Fitting a nanobody to an ArsR family regulator

A surface that mixes greasy and polar groups poses a chemical problem: a binder must cover the nonpolar side chains while replacing the hydrogen bonds that their polar neighbours make with water. Our example is an ArsR family transcriptional regulator from Methylococcaceae, possibly a single domain of the full protein. The site combines helical surface bearing methionine, leucine and alanine with loop backbone and several polar or charged side chains. The binder is a nanobody of 121 residues. All structures and binding effects described here are inferred by computation, and none has been measured.

Target sequence: MTKQIDLAAEIRRLHLLKTLQVASGYRASADLLKMALQNMGDAAPTSVIKADLAWLEQLGLVSTTEHSGMTIALLRNEGVDVASGTSVVPGIARAQPE

Starting nanobody sequence: QVQLQESGGGLVQAGGSLRLSCAASGRTFRIFATGWFRQAPGKEREFVAAIYSFGGSTNYADSVKGRFTISRDNAKNTVYLQMNSLKPEDTAVYYCAANVVDGNSLRYRYWGQGTQVTVSS

Predicted complex (target, then binder):
């Protein structure tokens, strides 16, 4: 039970990084990230998305700014390595090379 | 940009099978999802299936669930649509499209030219 919950969060965090990786300029708003996850069937509330982004920022994988009440995430170089599977970080699902 | 080329269309009897291919080239690293759409004469284009570039997630229109399977071969930059148990109402031009993340939007921005599928009764 706890392991399944952790796995879902780990997969969601990878999907956030991968969405940023394909986004123009490696940046996206939290709203856009939420829509992307909804589109792929991995929907999560705004509060969960923001918590994941804060967690990823503490690890140096993304940076965030606030702009008119909207969180904007930017993927950092370290985050690119995790998204591609070059680096592995506990708490984030491992990207498969392909 | 991204270029998409469909193949595999043709004439098939009801109950038969076809596999469509969508080969992607260009800036394929920008693709968030690849989808199949279809348009029958006199009808609006409708969604058929999508596969996401990561995570293995798929999405299907209700009318094709259980009969169609979408899959991806990343080494070939190709997405496939396996269509089984085909019905005359599946007759349409099938289009492959690439969904990209651009600024603050998600949209199917890049489209192939289409491949005809005709299912005879």
């Amino acid at each position: 039970m706890t392991k399944q919950i952790d796995l879902a969060a780990e997969i969601r965090r990878l999907h956030l990084l991968k969405t940023l990786q394909v986004a123009s300029g490696y940046r996206a708003s939290a709203d856009l990230l939420k829509m992307a996850l909804q589109n792929m069937g991995d929907a999560a509330p705004t509060s969960v998305i923001k918590a994941d982004l804060a967690w990823l920022e503490q690890l140096g994988l993304v940076s965030t700014t606030e702009h008119s009440g909207m969180t904007i995430a930017l993927l950092r170089n370290e985050g690119v390595d995790v998204a591609s599977g070059t680096s592995v970080v506990p708490g984030i699902a491992r990207a498969q090379p392909e | 940009q991204v270029q998409l080329q469909e193949s595999g269309g043709g004439l098939v009897q009801a109950g038969g099978s076809l596999r469509l291919s969508c080969a992607a080239s260009g800036r394929t690293f920008r693709i968030f999802a690849t989808g199949w759409f279809r348009q029958a004469p006199g009808k609006e284009r409708e969604f058929v299936a999508a596969i996401y570039s990561f995570g293995g997630s798929t999405n299907y229109a209700d009318s094709v669930k259980g009969r169609f399977t979408i899959s991806r071969d990343n080494a070939k930059n190709t997405v496939y649509l396996q269509m089984n148990s085909l019905k005359p109402e599946d007759t349409a031009v099938y289009y492959c499209a690439a969904n990209v993340v651009d600024g603050n939007s998600l949209r199917y921005r890049y489209w192939g030219q289409g491949t005809q599928v005709t299912v005879s009764s």

Residues are numbered sequentially along each chain, without an antibody numbering scheme. In the starting model, the binder's CDR1 loop reaches the target's A23 through R30 and rests F32 on a helix. CDR2 meets the target's N39 and M40 through Y52, covers another helix with F54, and bonds to the M40 backbone through S57. CDR3 contributes V101, N104 and L106, while framework residue N74 hydrogen-bonds to the target's E98. Each round mutates the current lead, the best design so far, and is judged against it.

Round 1. The CDR1 mutation R30→Y is predicted to destabilize the complex severely. The binder's arginine hydrogen-bonds to the backbone of A23 in a target loop, whereas the tyrosine variant has no reliable bound arrangement. A long, flexible hydrogen-bond donor may reach that backbone in a way a stiff ring cannot. The starting design remains the lead.

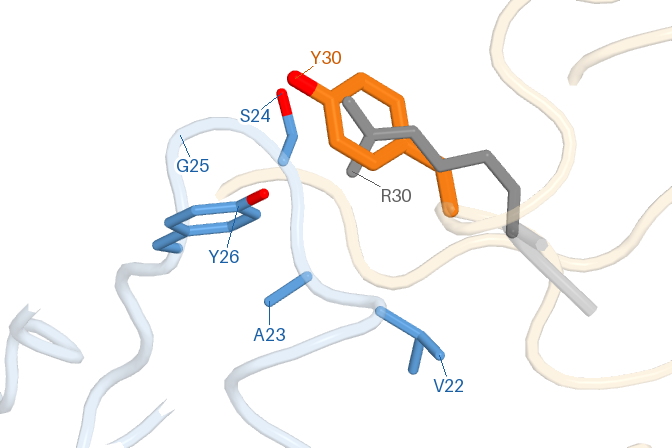
R30→Y beside target residues V22 to Y26, with the old side chain gray, the new one orange and the target's residues blue. Only one of the repeated predictions is pictured each time, with dashes for its possible hydrogen bonds; the text counts only contacts that most of the models share.

Round 2. F54→M in CDR2 and S105→L in CDR3 together give a large predicted loss. In the lead, F54 lies against the target's H15, K18, T19 and M40, while S105 only grazes L32. The variant cannot be placed with confidence. Methionine is nonpolar but lacks a flat face, and leucine adds bulk at the margin, so either could be responsible. Neither is kept.

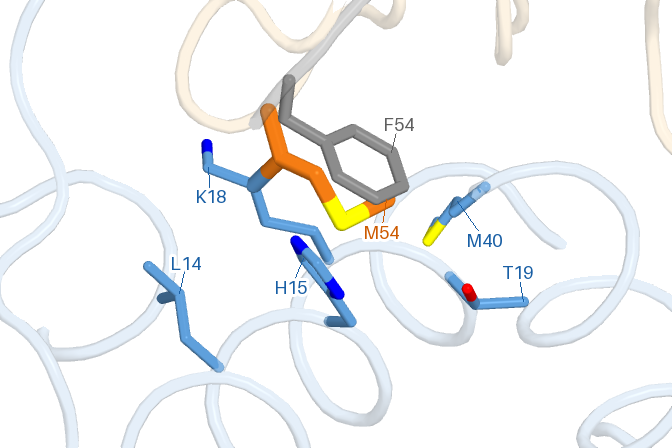
F54→M among target residues H15, K18, T19 and M40.

Round 3. Pairing G55→Y in CDR2 with L106→I in CDR3 is predicted to diminish binding sharply. The binder's G55 sits just within reach of the target's H15, and L106 rests on helical M35 and A36. No dependable pose emerges after the change. Tyrosine puts a large ring where there was no side chain, and isoleucine moves leucine's branch closer to the backbone. Their effects cannot be separated, and both are dropped.

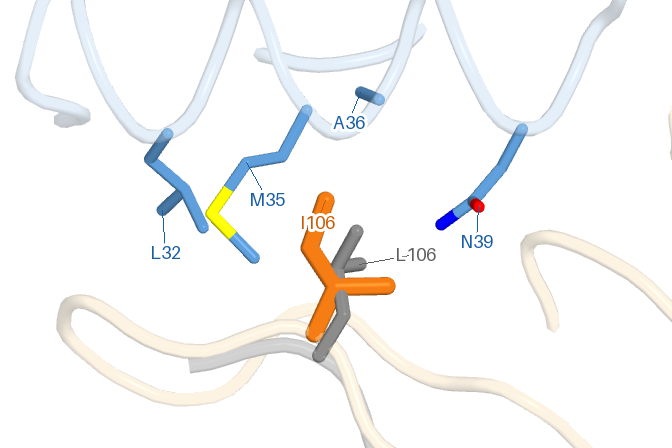
L106→I beside target residues L32, M35, A36 and N39.

Round 4. The CDR3 combination S105→V and L106→V is computed to be highly unfavorable. The binder's L106 again gives up its fit against the target's M35 and A36, and the position of the whole nanobody becomes uncertain. Valine is shorter than leucine and may fall short of the helix, although the new branch at 105 could also disturb the loop. The lead stands.

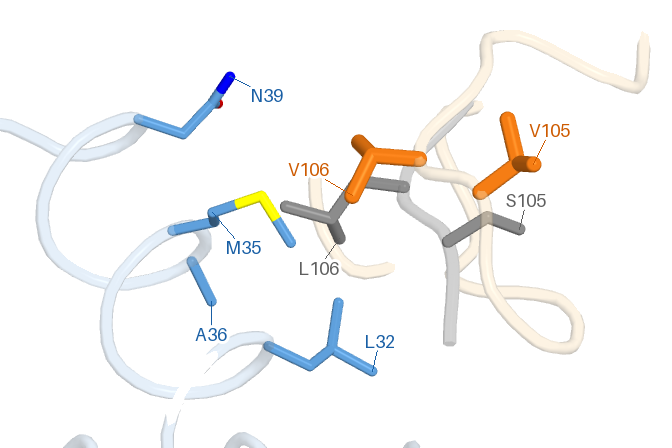
L106→V and S105→V, laid onto the earlier design's pose near target residues L32, M35 and A36.

Round 5. S105→T with L106→I is expected to reduce affinity greatly. Threonine preserves the hydroxyl of the binder's S105, near the target's L32, and isoleucine preserves the size of L106, yet no convincing complex results. The L106 substitution shared with round 3 casts suspicion on side-chain shape there, without isolating it. Both mutations are discarded.

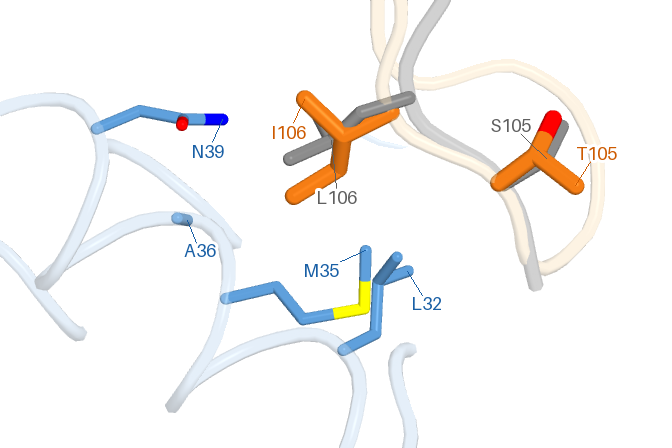
L106→I and S105→T near target residues L32, M35 and A36.

Round 6. F54→Y in CDR2 together with V101→A in CDR3 leads to a large predicted loss. In the lead, the binder's F54 covers the target's patch around T19 and M40, and V101 touches A23 and L32. The variant has no settled placement. The added hydroxyl may be hard to accommodate, or trimming valine may leave a gap. The lead is unchanged.

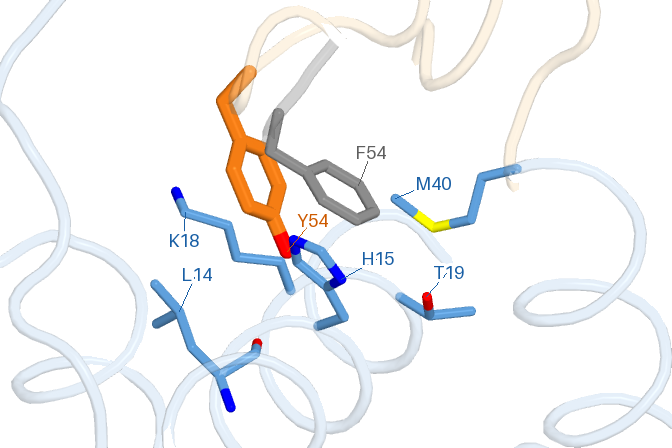
F54→Y, laid onto the earlier design's pose beside target residues H15, K18, T19 and M40.

Round 7. G55→S in CDR2 and R109→K in CDR3 are together predicted to stabilize the complex. Serine lightly brushes the target's H15 and M40, while neither arginine nor lysine at 109 makes a lasting contact. The binder's F54 trades H15 for the nonpolar V22, and Y52 loses its hydrogen bond to the N39 side chain while keeping the one to its backbone. A small resettling of CDR2 may contribute, but these contacts do not clearly explain the result. Both mutations enter the new lead.

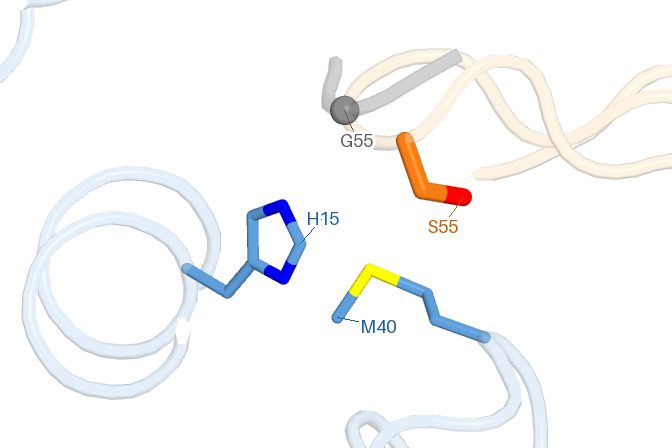
G55→S near target residues H15 and M40.

Round 8. F32→N in CDR1 plus Y52→Q in CDR2 is predicted to diminish binding drastically. The binder's F32 lies on the target's A36, N39 and M40, and Y52 also covers N39 and M40. With both rings replaced by amides, no trustworthy pose is found. Removing so much nonpolar surface around a methionine is a plausible cause, though neither position can be singled out. The round 7 design stays in front.

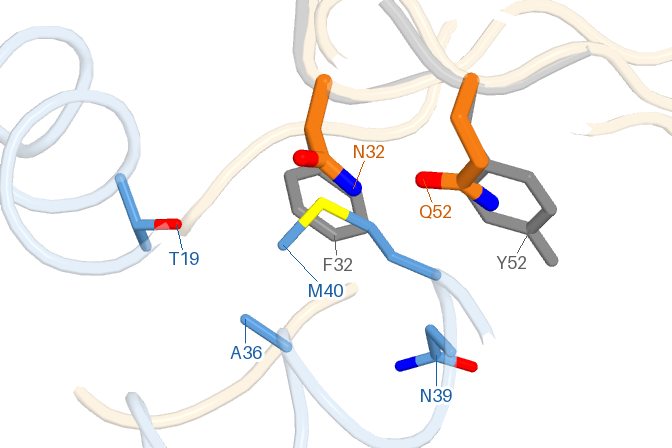
Y52→Q and F32→N, laid onto the earlier design's pose near target residues A36, N39 and M40.

Round 9. On its own, F54→W in CDR2 is computed to be strongly unfavorable. Phenylalanine fits among the target's K18, T19, V22 and M40, whereas tryptophan leaves the binding mode unresolved. The larger ring is probably too bulky. Together with the methionine and tyrosine variants, this suggests a space suited to a plain phenyl ring, and F54 stays.

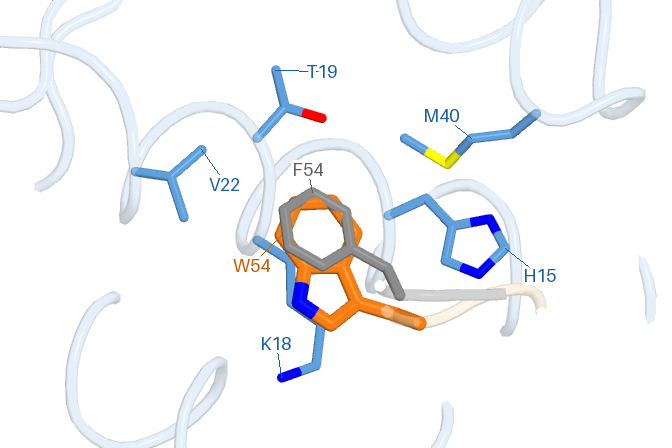
F54→W among target residues K18, T19, V22 and M40.

Round 10. On its own, V101→I in CDR3 is predicted to boost binding greatly. Isoleucine retains valine's contacts with the target's A23 and L32, and its backbone now hydrogen-bonds to the backbone of S24. The binder's N104 also gains a bond to the S29 backbone, while F32 loses touch with N39. One extra carbon seems to fill the space better and seat CDR3 where its polar groups find partners. I101 is carried forward in the new lead.

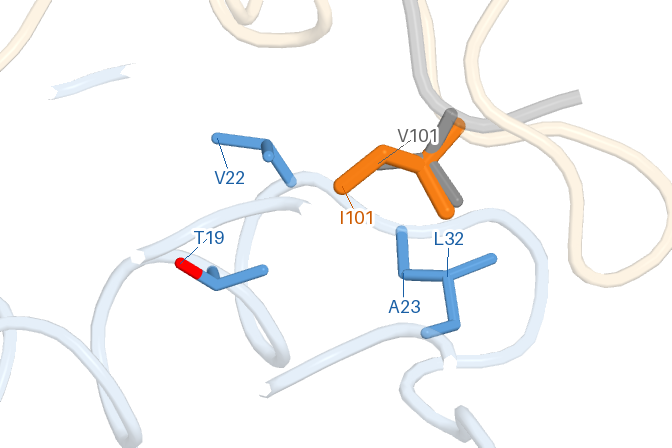
V101→I beside target residues V22, A23 and L32.

Round 11. Y52→F in CDR2, combined with D102→G in CDR3, brings a steep predicted loss. The binder's Y52 hydrogen-bonds to the target's N39 backbone, and D102 skims S24. The variant yields no credible pose. Phenylalanine keeps the ring's bulk without its hydroxyl, while glycine may loosen CDR3 right beside I101. The cause remains open, and neither mutation is retained.

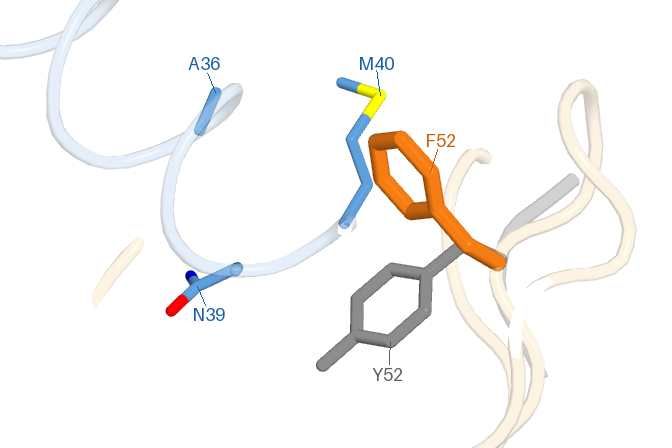
Y52→F, laid onto the earlier design's pose near target residues A36, N39 and M40.

Round 12. The single CDR2 mutation Y52→K is expected to reduce affinity severely. Tyrosine lies over the target's N39 and M40, but the lysine variant cannot be reliably positioned. Lysine can donate hydrogen bonds, yet bringing its charge against a methionine probably costs too much in lost hydration. The current lead holds.

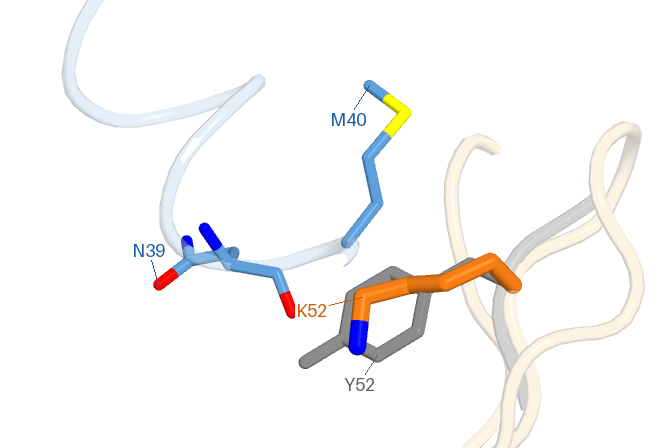
Y52→K, laid onto the earlier design's pose beside target residues N39 and M40.

Round 13. R30→S in CDR1 and Y52→L in CDR2 are jointly predicted to destabilize the complex by a wide margin. In the current lead, the binder's R30 only grazes the target's V22 and S24, while Y52 still engages N39 and M40. No firm pose survives the change. Serine lacks arginine's reach, and leucine, though nonpolar, may have the wrong shape. Both are set aside.

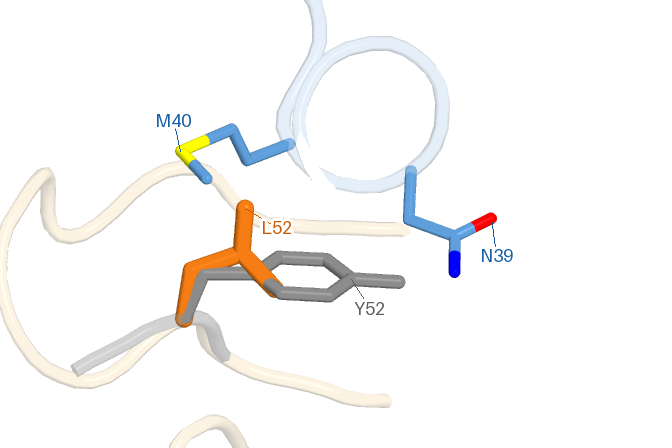
Y52→L, laid onto the earlier design's pose beside target residues N39 and M40.

Round 14. N104→R in CDR3 is computed to be unfavorable. Asparagine hydrogen-bonds to both the side chain and backbone of the target's strand residue S29, and leans on L32. Arginine loses those bonds and only just reaches L32. The binder's R30 picks up a bond to the V22 backbone, apparently too little to compensate. A short amide seems to match the spacing at S29, so N104 stays.

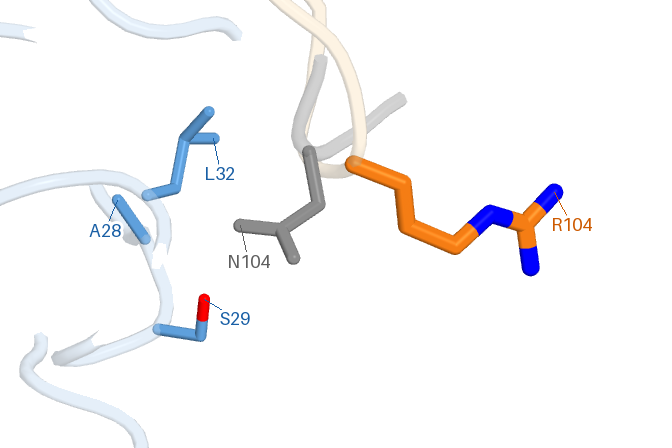
N104→R near target residues A28, S29 and L32.

Round 15. Y52→V and S55→G, both in CDR2, are expected to enhance affinity. Valine keeps contact with the target's M40 but gives up N39, so tyrosine's hydrogen bond is dispensable in this setting. The restored glycine loses serine's contact with M40 and bonds through its backbone to E98. The binder's R30 now bonds to the Q21 backbone and lies along A23 and S24. The smaller pair may let the nanobody settle differently, though neither mutation can be credited alone. Both pass into the new lead.

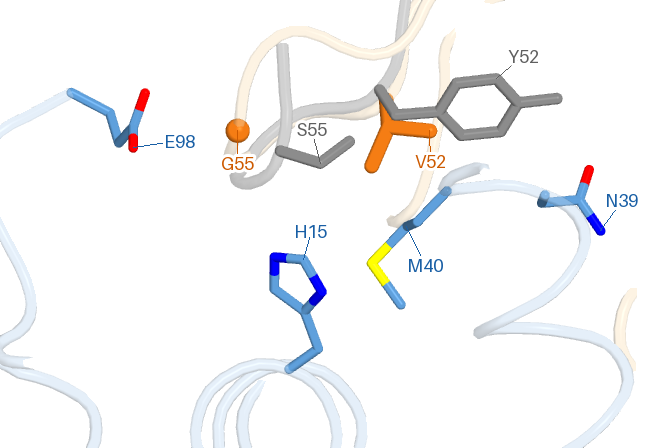
Y52→V and S55→G near target residues H15, N39, M40 and E98.

Round 16. The single CDR3 mutation L106→V is predicted to diminish binding sharply. Leucine now spans the target's L32 and M35, and with valine no well-defined complex is obtained. This isolates position 106. Every isoleucine or valine variant there has fared poorly, suggesting that the helix suits a side chain branching farther from the backbone. L106 is retained.

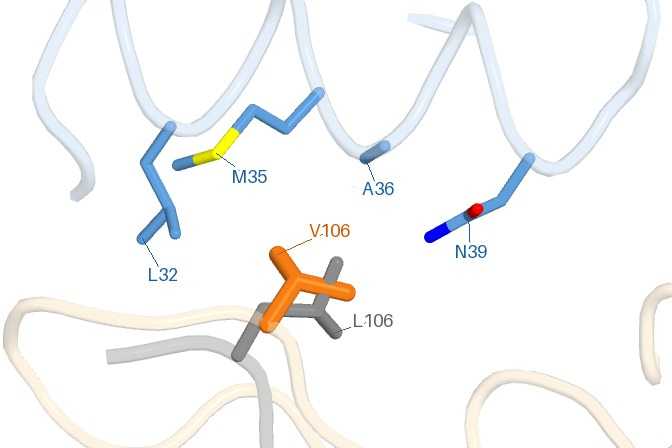
L106→V beside target residues L32, M35 and A36.

The best design overall is the lead from round 15. It differs from the start by Y52→V, V101→I and R109→K, with position 55 back at glycine. Its interface is confidently modelled, and it represents a large predicted gain over the starting nanobody.

Final nanobody sequence: QVQLQESGGGLVQAGGSLRLSCAASGRTFRIFATGWFRQAPGKEREFVAAIVSFGGSTNYADSVKGRFTISRDNAKNTVYLQMNSLKPEDTAVYYCAANVIDGNSLRYKYWGQGTQVTVSS

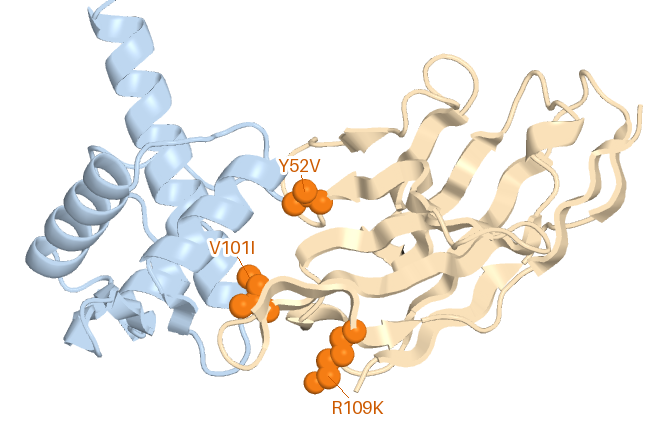
The whole final complex, with the target pale blue, the binder pale orange and the side chains that differ from the start as orange spheres.

What, then, does this target want? The predictions favor closely fitted nonpolar side chains at the core of the interface. The binder's F32, V52 and F54 surround the target's M40, with both rings also reaching V22. In CDR3, I101 fills the space by the target's A23 and L32, and L106 covers L32 and M35. Valine at 52 is supported only alongside glycine at 55.

Around this core, the predictions favor polar groups of suitable reach: the binder's long R30 for the target's Q21 backbone, the short amide of N104 for S29, and S57 for the M40 backbone. The target's E98 forms a salt bridge with framework R72 and hydrogen-bonds with N74 and the G55 backbone, although S57, R72 and N74 are never varied. The single mutations argue against tyrosine at 30, lysine at 52, tryptophan at 54, arginine at 104 and valine at 106. Paired mutations add weaker warnings against isoleucine at 106, alanine at 101 and a polar residue at 32.